# Minibinder substitutions against a PTS sugar transporter subunit IIA

The binder covers a largely helical surface of PTS sugar transporter subunit IIA from a Deltaproteobacteria bacterium, where hydrophobic side chains lie among arginines, lysines and neighboring loops. All structures here, and the binding outcomes drawn from them, are computed rather than measured.

Target: MKITDFLTPDRVIADLSGKEKTAVLDEMARQLASSDLILEPAACLRVLQEREKISTTAIGEGVAIPHGKLPNVQRVSGLFARSLKGVDFASLDGEPTYLFFLLIAPQDAAADHLKALARISRLLKDPALRDRLMAAKTRQEIYDIIATEDQKF

Starting binder, 72 residues: QLSEEELAELAEIVIERALKVAYELYDKGDDEYAQKLIDIVFHVEFKAHGNVRALKKFLSIISSIQKKLENQ

The two are predicted to dock like this:
């Protein structure tokens, strides 16, 4: 599974407008749903918030991987977002979160969901890649950086 | 002490086992325990890299959860 299997350029947000956790999740859910008629923004937001209640998806080093499952979804859908100013995502390392990879998966596609999460985390572990993503100028440049690194696995 | 290559191999083993058990937990509908195993994958990728003691502890946790599944 490649990240480009579930991420397209129209699912990249170059700079999030939201200033706190709920606003950022809502902004990402709305953008993801705008590209897929099956996805309803409120349903996406609800499952993302339910996942965050278990434990924060802010894994540290400025990265979060918000994720959830929906019963009406047929395939894994992803969205990448950057916040230039950073958002308090209750990260365990106490630092702001700048890079977000959001994932919505089918209720009954556990293997694809897990493969996508593992691949996203392997991509974003590289601090040099994170620095390039922060330095990018446009959503297309962000996508191209991700797509190029995705080919190296 | 393990070499950098041996530590990377151990980290990959931990990740692979965590994903396998998480899949089994999702298949049985135990999403909360499956999420805990996903959290282990994230920690190994981001924080436990190069730490043998943490990797061994994660293997122990994964094994304990897997045995619980097999005994149900």
């Amino acid at each position: 599974m490649k990240i480009t299997d579930f991420l397209t350029p129209d699912r990249v947000i170059a700079d999030l407008s939201g200033k706190e956790k709920t606003a950022v999740l809502d902004e990402m859910a709305r953008q993801l749903a705008s590209s897929d008629l099956i996805l309803e923004p409120a349903a996406c937001l609800r499952v993302l918030q339910e996942r965050e209640k278990i434990s924060t998806t802010a894994i540290g080093e400025g990265v979060a991987i918000p994720h959830g499952k929906l019963p009406n979804v047929q395939r894994v859908s992803g969205l990448f977002a950057r916040s230039l100013k950073g958002v308090d995502f209750a990260s365990l390392d106490g630092e702001p979160t700048y890079l977000f990879f959001l994932l919505i998966a089918p209720q009954d596609a556990a293997a694809d969901h897990l493969k996508a999460l593992a691949r996203i985390s392997r991509l974003l572990k590289d601090p040099a890649l994170r620095d390039r993503l922060m330095a990018a100028k446009t959503r297309q440049e962000i996508y191209d950086i991700i797509a190029t690194e995705d080919q190296k696995f | 002490q393990l070499s950098e290559e041996e530590l990377a191999e151990l980290a990959e083993i931990v990740i692979e086992r965590a994903l396998k058990v998480a899949y089994e937990l999702y298949d049985k509908g135990d999403d909360e325990y499956a999420q805990k195993l996903i959290d282990i994958v994230f920690h190994v990728e981001f924080k436990a890299h190069g730490n043998v003691r943490a990797l061994k502890k994660f293997l122990s946790i994964i094994s304990s959860i897997q045995k619980k599944l097999e005994n149900q």

The binder's first two helices form the interface. Each variant is built on and compared with the parent, the best design up to that point.

Variant 1. Leu19Ile + Ile38Leu is predicted to weaken binding. In the parent, both first-helix Leu19 and second-helix Ile38 rest on target Leu114, with Leu19 also meeting Ala118 and Ile38 meeting Leu117. The variant has no reliable placement. Only the branching changes, so shape may matter at one or both positions.

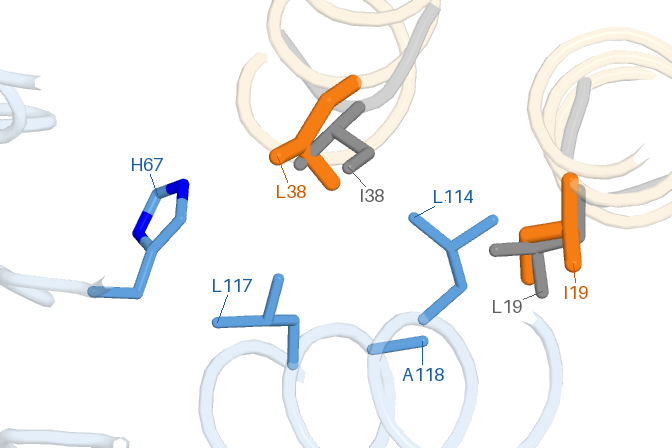
Leu19Ile + Ile38Leu near target Leu114, Leu117 and Ala118, with old side chains gray, new ones orange and target residues blue. The close-ups each come from a single predicted structure, whose polar contacts are dashed; only those that persist from model to model count as bonds in the text.

Variant 2. With Phe46Tyr, engagement with the target likely fades. Second-helix Phe46 nestles among target Ile59, Glu61, Val63, Ser121, Leu124 and Lys125. The tyrosine version cannot be placed with confidence, perhaps because this enclosed site has no room or partner for a hydroxyl.

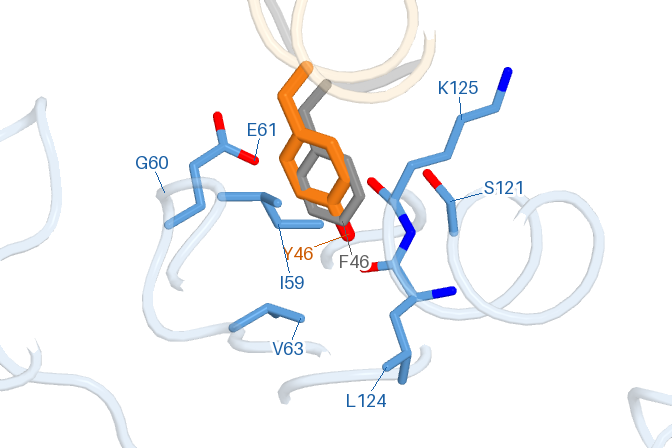
Phe46Tyr with target Ile59, Val63, Ser121 and Leu124.

Variant 3. For Asp39His + Phe42Tyr, predicted binding gets worse. Binder Asp39 forms a salt bridge with target Arg51 and a hydrogen bond to Ser55, while Phe42 lies against target Ile59, Ile65, His67, Leu117 and Ser121. The new binding arrangement is uncertain. The lost charge, a buried hydroxyl or both could be responsible.

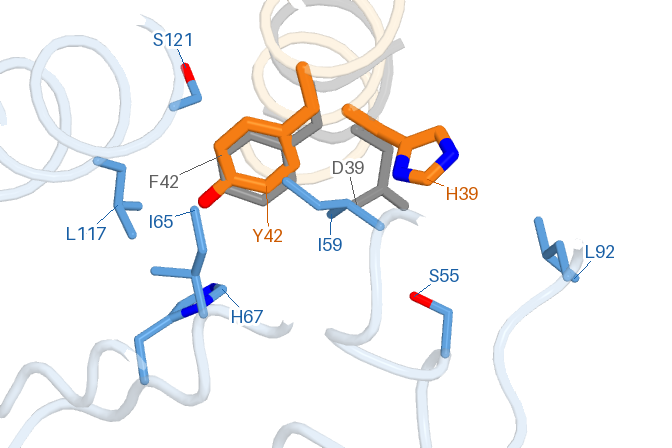
Asp39His + Phe42Tyr with target Ser55, Ile59, Ile65 and Leu117.

Variant 4. Glu24Lys likely binds about as well as the parent. Neither side chain at this first-helix position keeps a contact with the target, which may be why reversing the charge is tolerated. The parent stays.

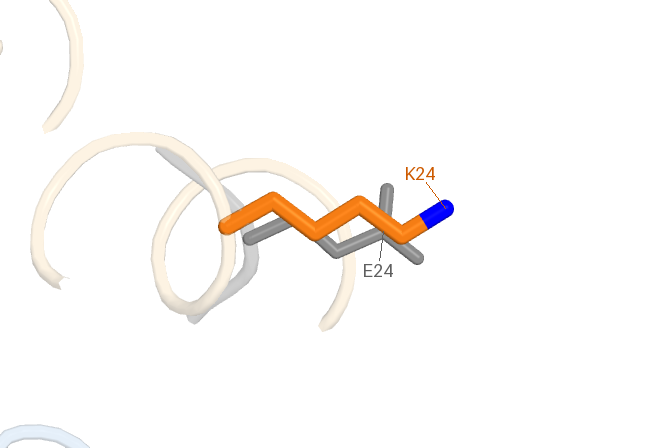
Glu24Lys, with no target residue near enough to draw.

Variant 5. Lys47Tyr has a predicted affinity far above the parent's. Second-helix Lys47 only grazes target Ile59 and Leu92. Tyrosine lies against target Ile59 and Glu61 and hydrogen bonds to the backbone of both, so a rigid ring with a polar tip appears to suit this loop. This variant becomes the parent.

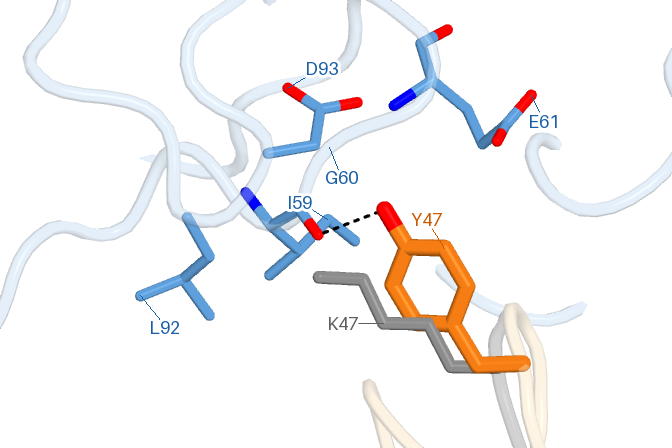
Lys47Tyr with target Ile59, Gly60, Glu61 and Leu92.

Variant 6. With Asp39Ser + Tyr47Phe, binding is expected to decrease. Serine gives up the salt bridge and scarcely reaches target Arg51. Phenylalanine still covers the target's Ile59 to Glu61 loop but has no hydroxyl to bond with its backbone. Either polar loss could explain the decline.

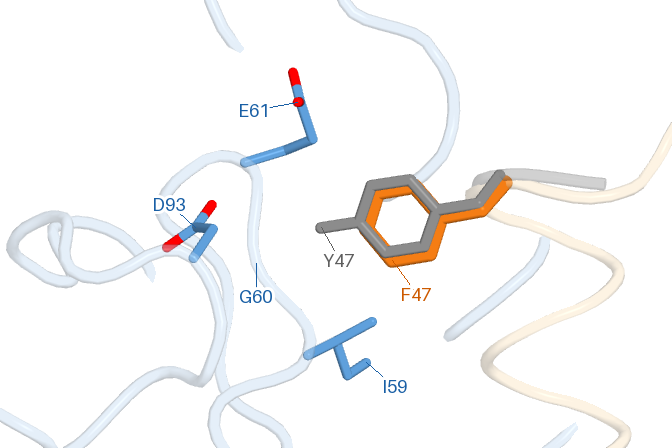
Tyr47Phe with target Ile59, Gly60 and Glu61.

Variant 7. Glu45Ile + Lys56Arg should weaken binding, by prediction. Isoleucine keeps second-helix Glu45's packing against target Ser121, Arg122 and Lys125, but loses the salt bridges to the last two. Third-helix position 56 has no lasting target contact either way, making the lost charge the likelier, though unisolated, cause.

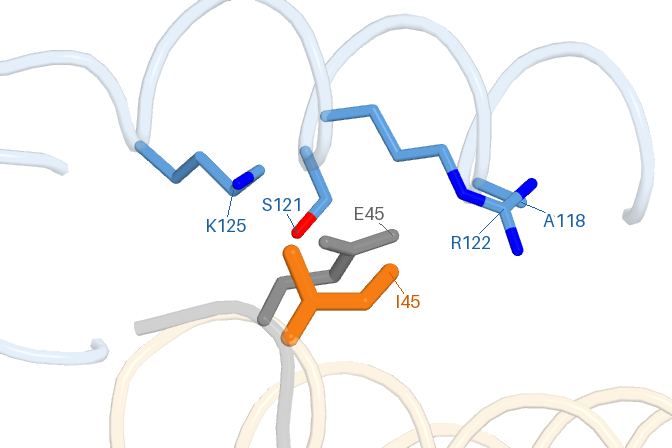
Glu45Ile with target Ser121, Arg122 and Lys125.

Variant 8. The His43Tyr variant's engagement with the target likely remains steady. Although position 43 is on the binder's second helix, neither ring holds a contact with the target. The substitution is not kept.

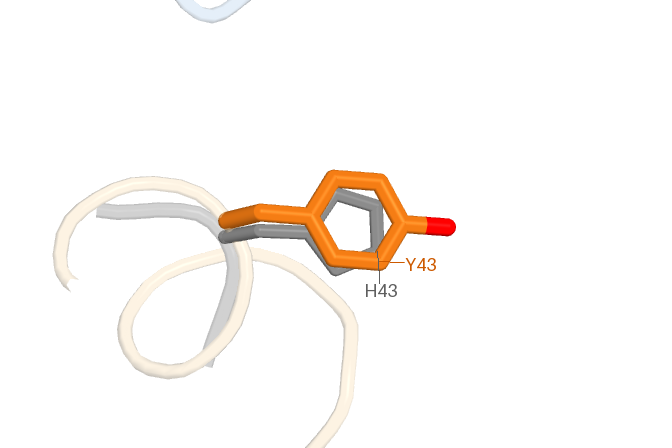
His43Tyr, with no target residue within drawing range.

Variant 9. For Ile15Asp, modelled binding gets much worse. First-helix Ile15 only brushes target Arg122, yet the aspartate variant has no dependable placement. That slight contact does not explain the loss. A charge here may disturb packing between the binder's own helices.

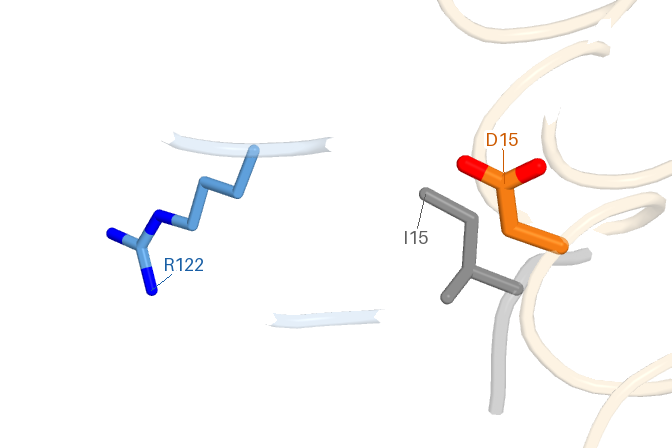
Ile15Asp with target Arg122.

Variant 10. Glu45Ile + Tyr47His likely binds far less well than the parent. Ile45 again lacks both salt bridges. His47 keeps the hydrogen bond to the backbone of target Ile59 but loses the one to Glu61 and the packing on both, and binder Phe46 also loses touch with Glu61. The steeper fall than in variant 7 suggests that histidine adds a cost of its own.

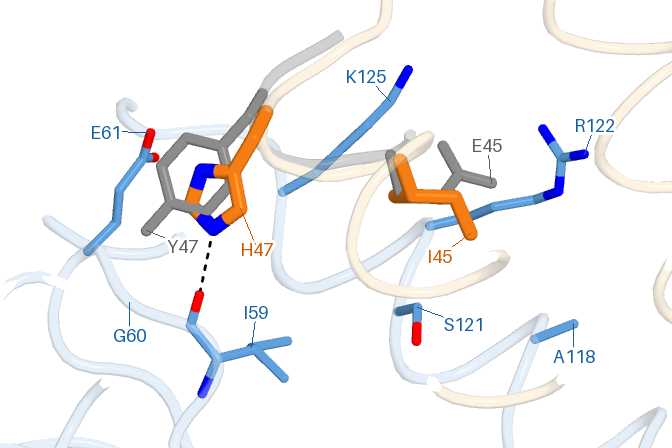
Glu45Ile + Tyr47His with target Ile59, Glu61, Arg122 and Lys125.

Variant 11. Leu19Phe + Glu45Gln leaves predicted affinity greatly diminished. Phe19 meets the same target residues as leucine, Leu114 and Ala118, with more bulk. Gln45 still touches target Ser121 and Arg122 but loses both salt bridges and all contact with Lys125. Glutamine is nearly glutamate's shape, which points again to charge, though crowding at position 19 may contribute.

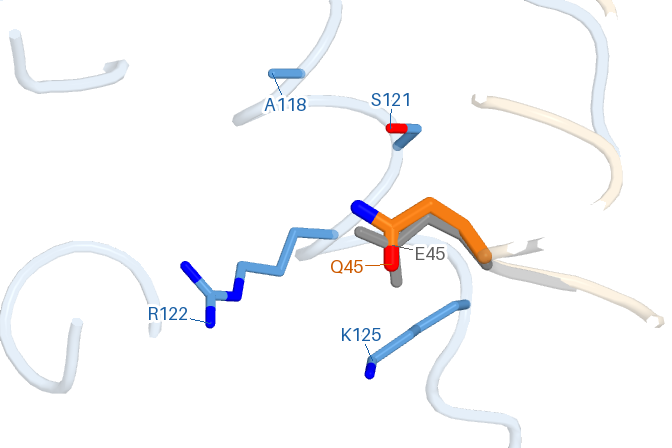
Glu45Gln with target Ser121, Arg122 and Lys125.

Variant 12. With Gln35Glu + Asp39Glu, binding is expected to increase greatly. On the second helix, Glu35 turns glutamine's hydrogen bond with target Arg51 into a salt bridge and keeps the bond to His67. Glu39 retains its own bridge to Arg51 and adds a hydrogen bond to target Ser55, which the parent lacks. Two carboxylates around one arginine plausibly explain the gain, and this variant becomes the parent.

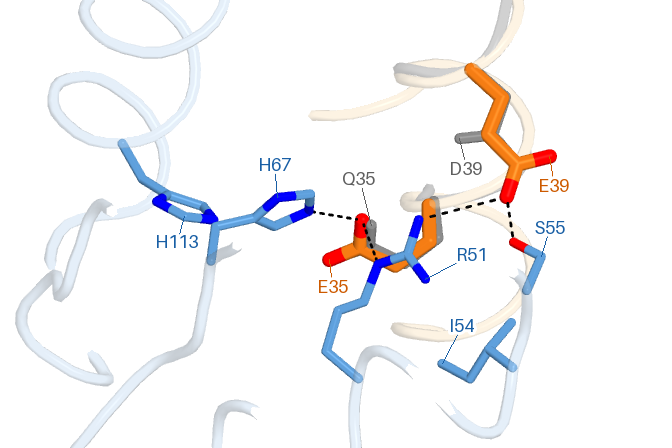
Gln35Glu + Asp39Glu with target Arg51, Ser55 and His67.

Variant 13. Ala22Val + Tyr26Phe is predicted to weaken binding severely. On the first helix, Ala22 sits against target Leu114, and Tyr26 against Lys69, Ala110, His113 and Leu114. No trustworthy arrangement emerges for the variant. Valine may be too bulky, or the tyrosine hydroxyl may matter.

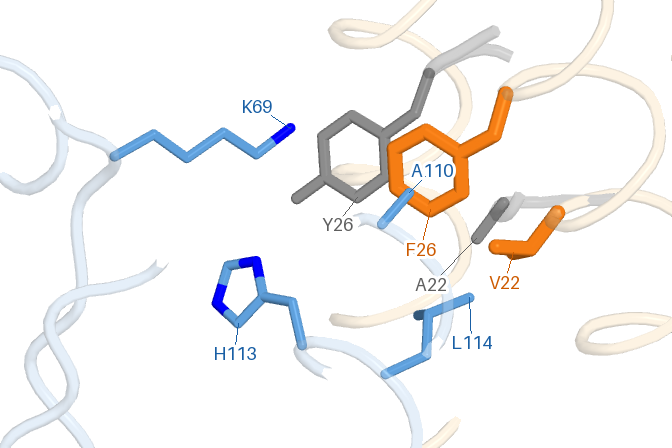
Ala22Val + Tyr26Phe with target Lys69, Ala110, His113 and Leu114.

Variant 14. The Glu12Ala + Val41Leu variant's hold on the target likely fades. Alanine removes first-helix Glu12's salt bridge to target Arg122, and binder Glu45 loses its bridge to that arginine too. Leu41 packs against target Ala118, whereas valine only skims Ser121. The added packing apparently does not make up for the lost charge pairs.

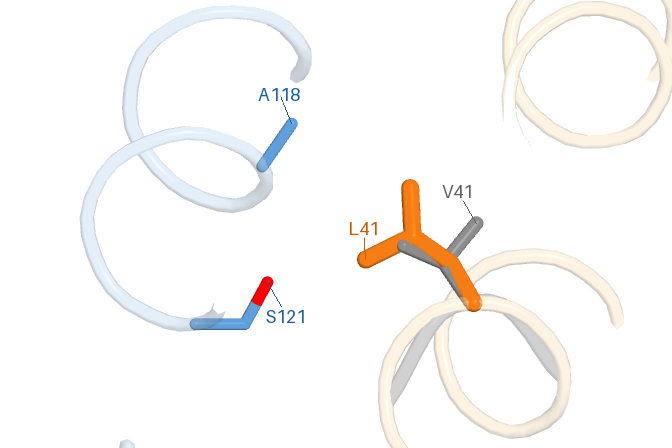
Val41Leu with target Ala118 and Ser121.

Variant 15. For Glu39Asp, computed binding stays about where it is. Aspartate makes the same salt bridge to target Arg51 and hydrogen bond to Ser55. Since this undoes half of variant 12 at no clear cost, Gln35Glu probably supplies most of that gain. The parent keeps Glu39.

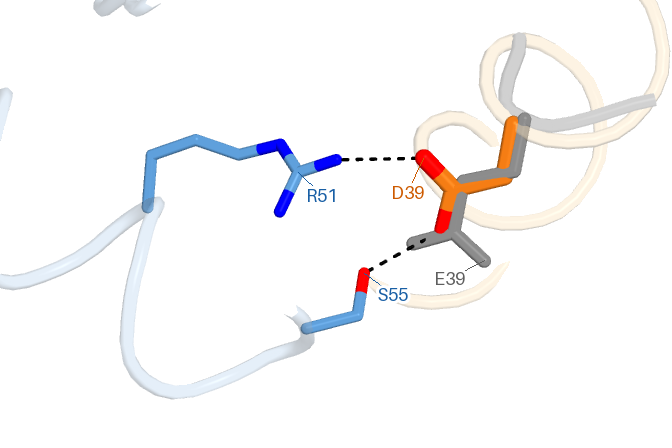
Glu39Asp with target Arg51 and Ser55.

Variant 16. Glu32Ile + His43Tyr likely matches the parent in binding. Second-helix position 32 just skirts target Ile54 as either residue, so the added hydrophobicity finds little to cover. Position 43 again has no stable contact, and neither substitution is kept.

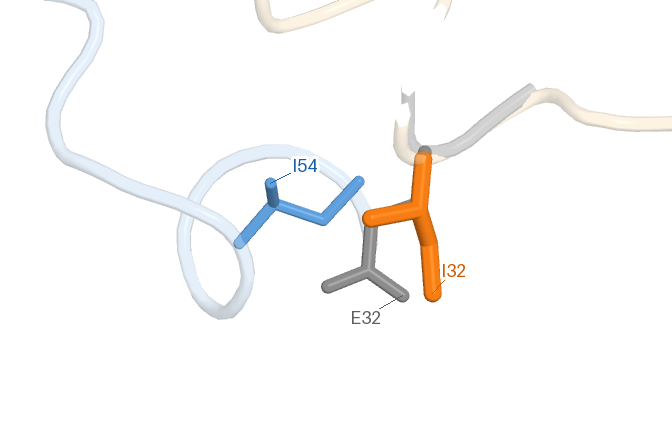
Glu32Ile with target Ile54.

Variant 17. Glu12Leu lowers predicted affinity. Leucine makes only glancing contact with target Arg122, where glutamate forms a salt bridge. This single substitution supports the inference from variant 14 that the charge at position 12 matters.

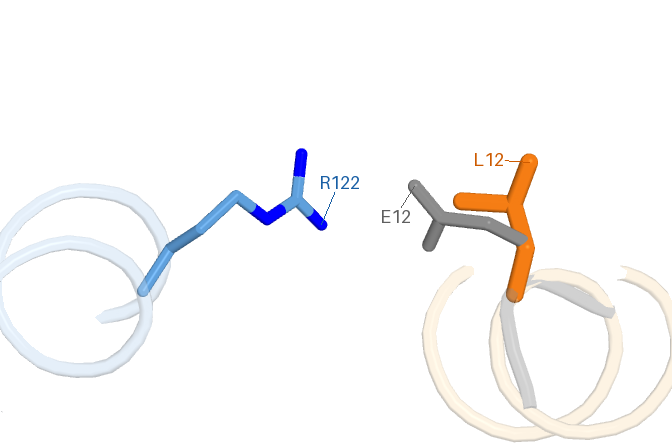
Glu12Leu with target Arg122.

Variant 18. With Glu39Asp + His43Tyr, binding is expected to stay level with the parent. Asp39 preserves the links to target Arg51 and Ser55, and Tyr43 stays out of steady contact. The pair is as neutral as each is alone, and the parent stands.

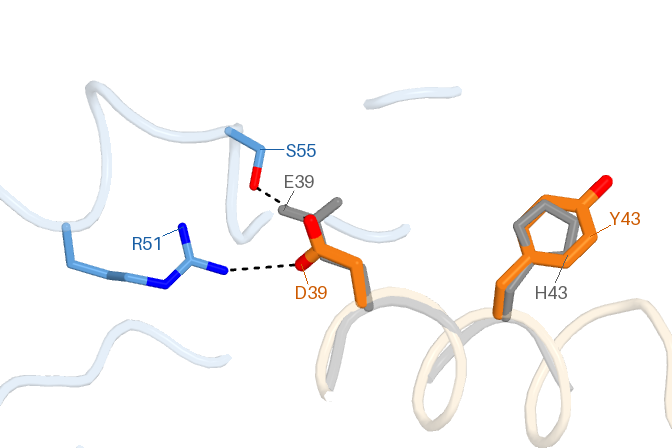
Glu39Asp + His43Tyr with target Arg51 and Ser55.

The best design overall is variant 12, carrying Gln35Glu + Asp39Glu + Lys47Tyr. Its interface is confidently modelled, and its predicted binding is far better than the starting binder's.

Final binder: QLSEEELAELAEIVIERALKVAYELYDKGDDEYAEKLIEIVFHVEFYAHGNVRALKKFLSIISSIQKKLENQ

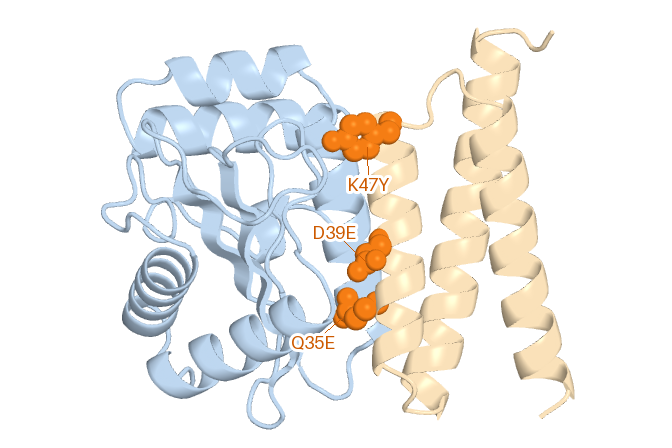
The final complex, with the target pale blue, the binder pale orange and side chains that differ from the start as orange spheres.

Against this target, the predictions favor a close-fitting hydrophobic center bordered by acids. Binder Leu19, Ala22, Tyr23, Tyr26 and Ile38 surround target Leu114, while Phe42 and Phe46 fill the surface around target Ile59 and Ser121. Tyrosine is preferred at binder position 47, where it both covers the target's Ile59 to Glu61 loop and bonds to its backbone. Target Arg51 is best met by glutamate at 35 and either acid at 39, and target Arg122 and Lys125 by Glu45, with Glu12 also reaching Arg122. Binder Asp31 pairs with target Lys69 but is untested.

The predictions argue against neutralizing positions 12, 39 or 45, placing aspartate at 15, adding a hydroxyl to Phe46, or reshaping the central side chains, although much of this evidence comes from paired substitutions. The changes tried at binder positions 24, 32 and 43 make little predicted difference.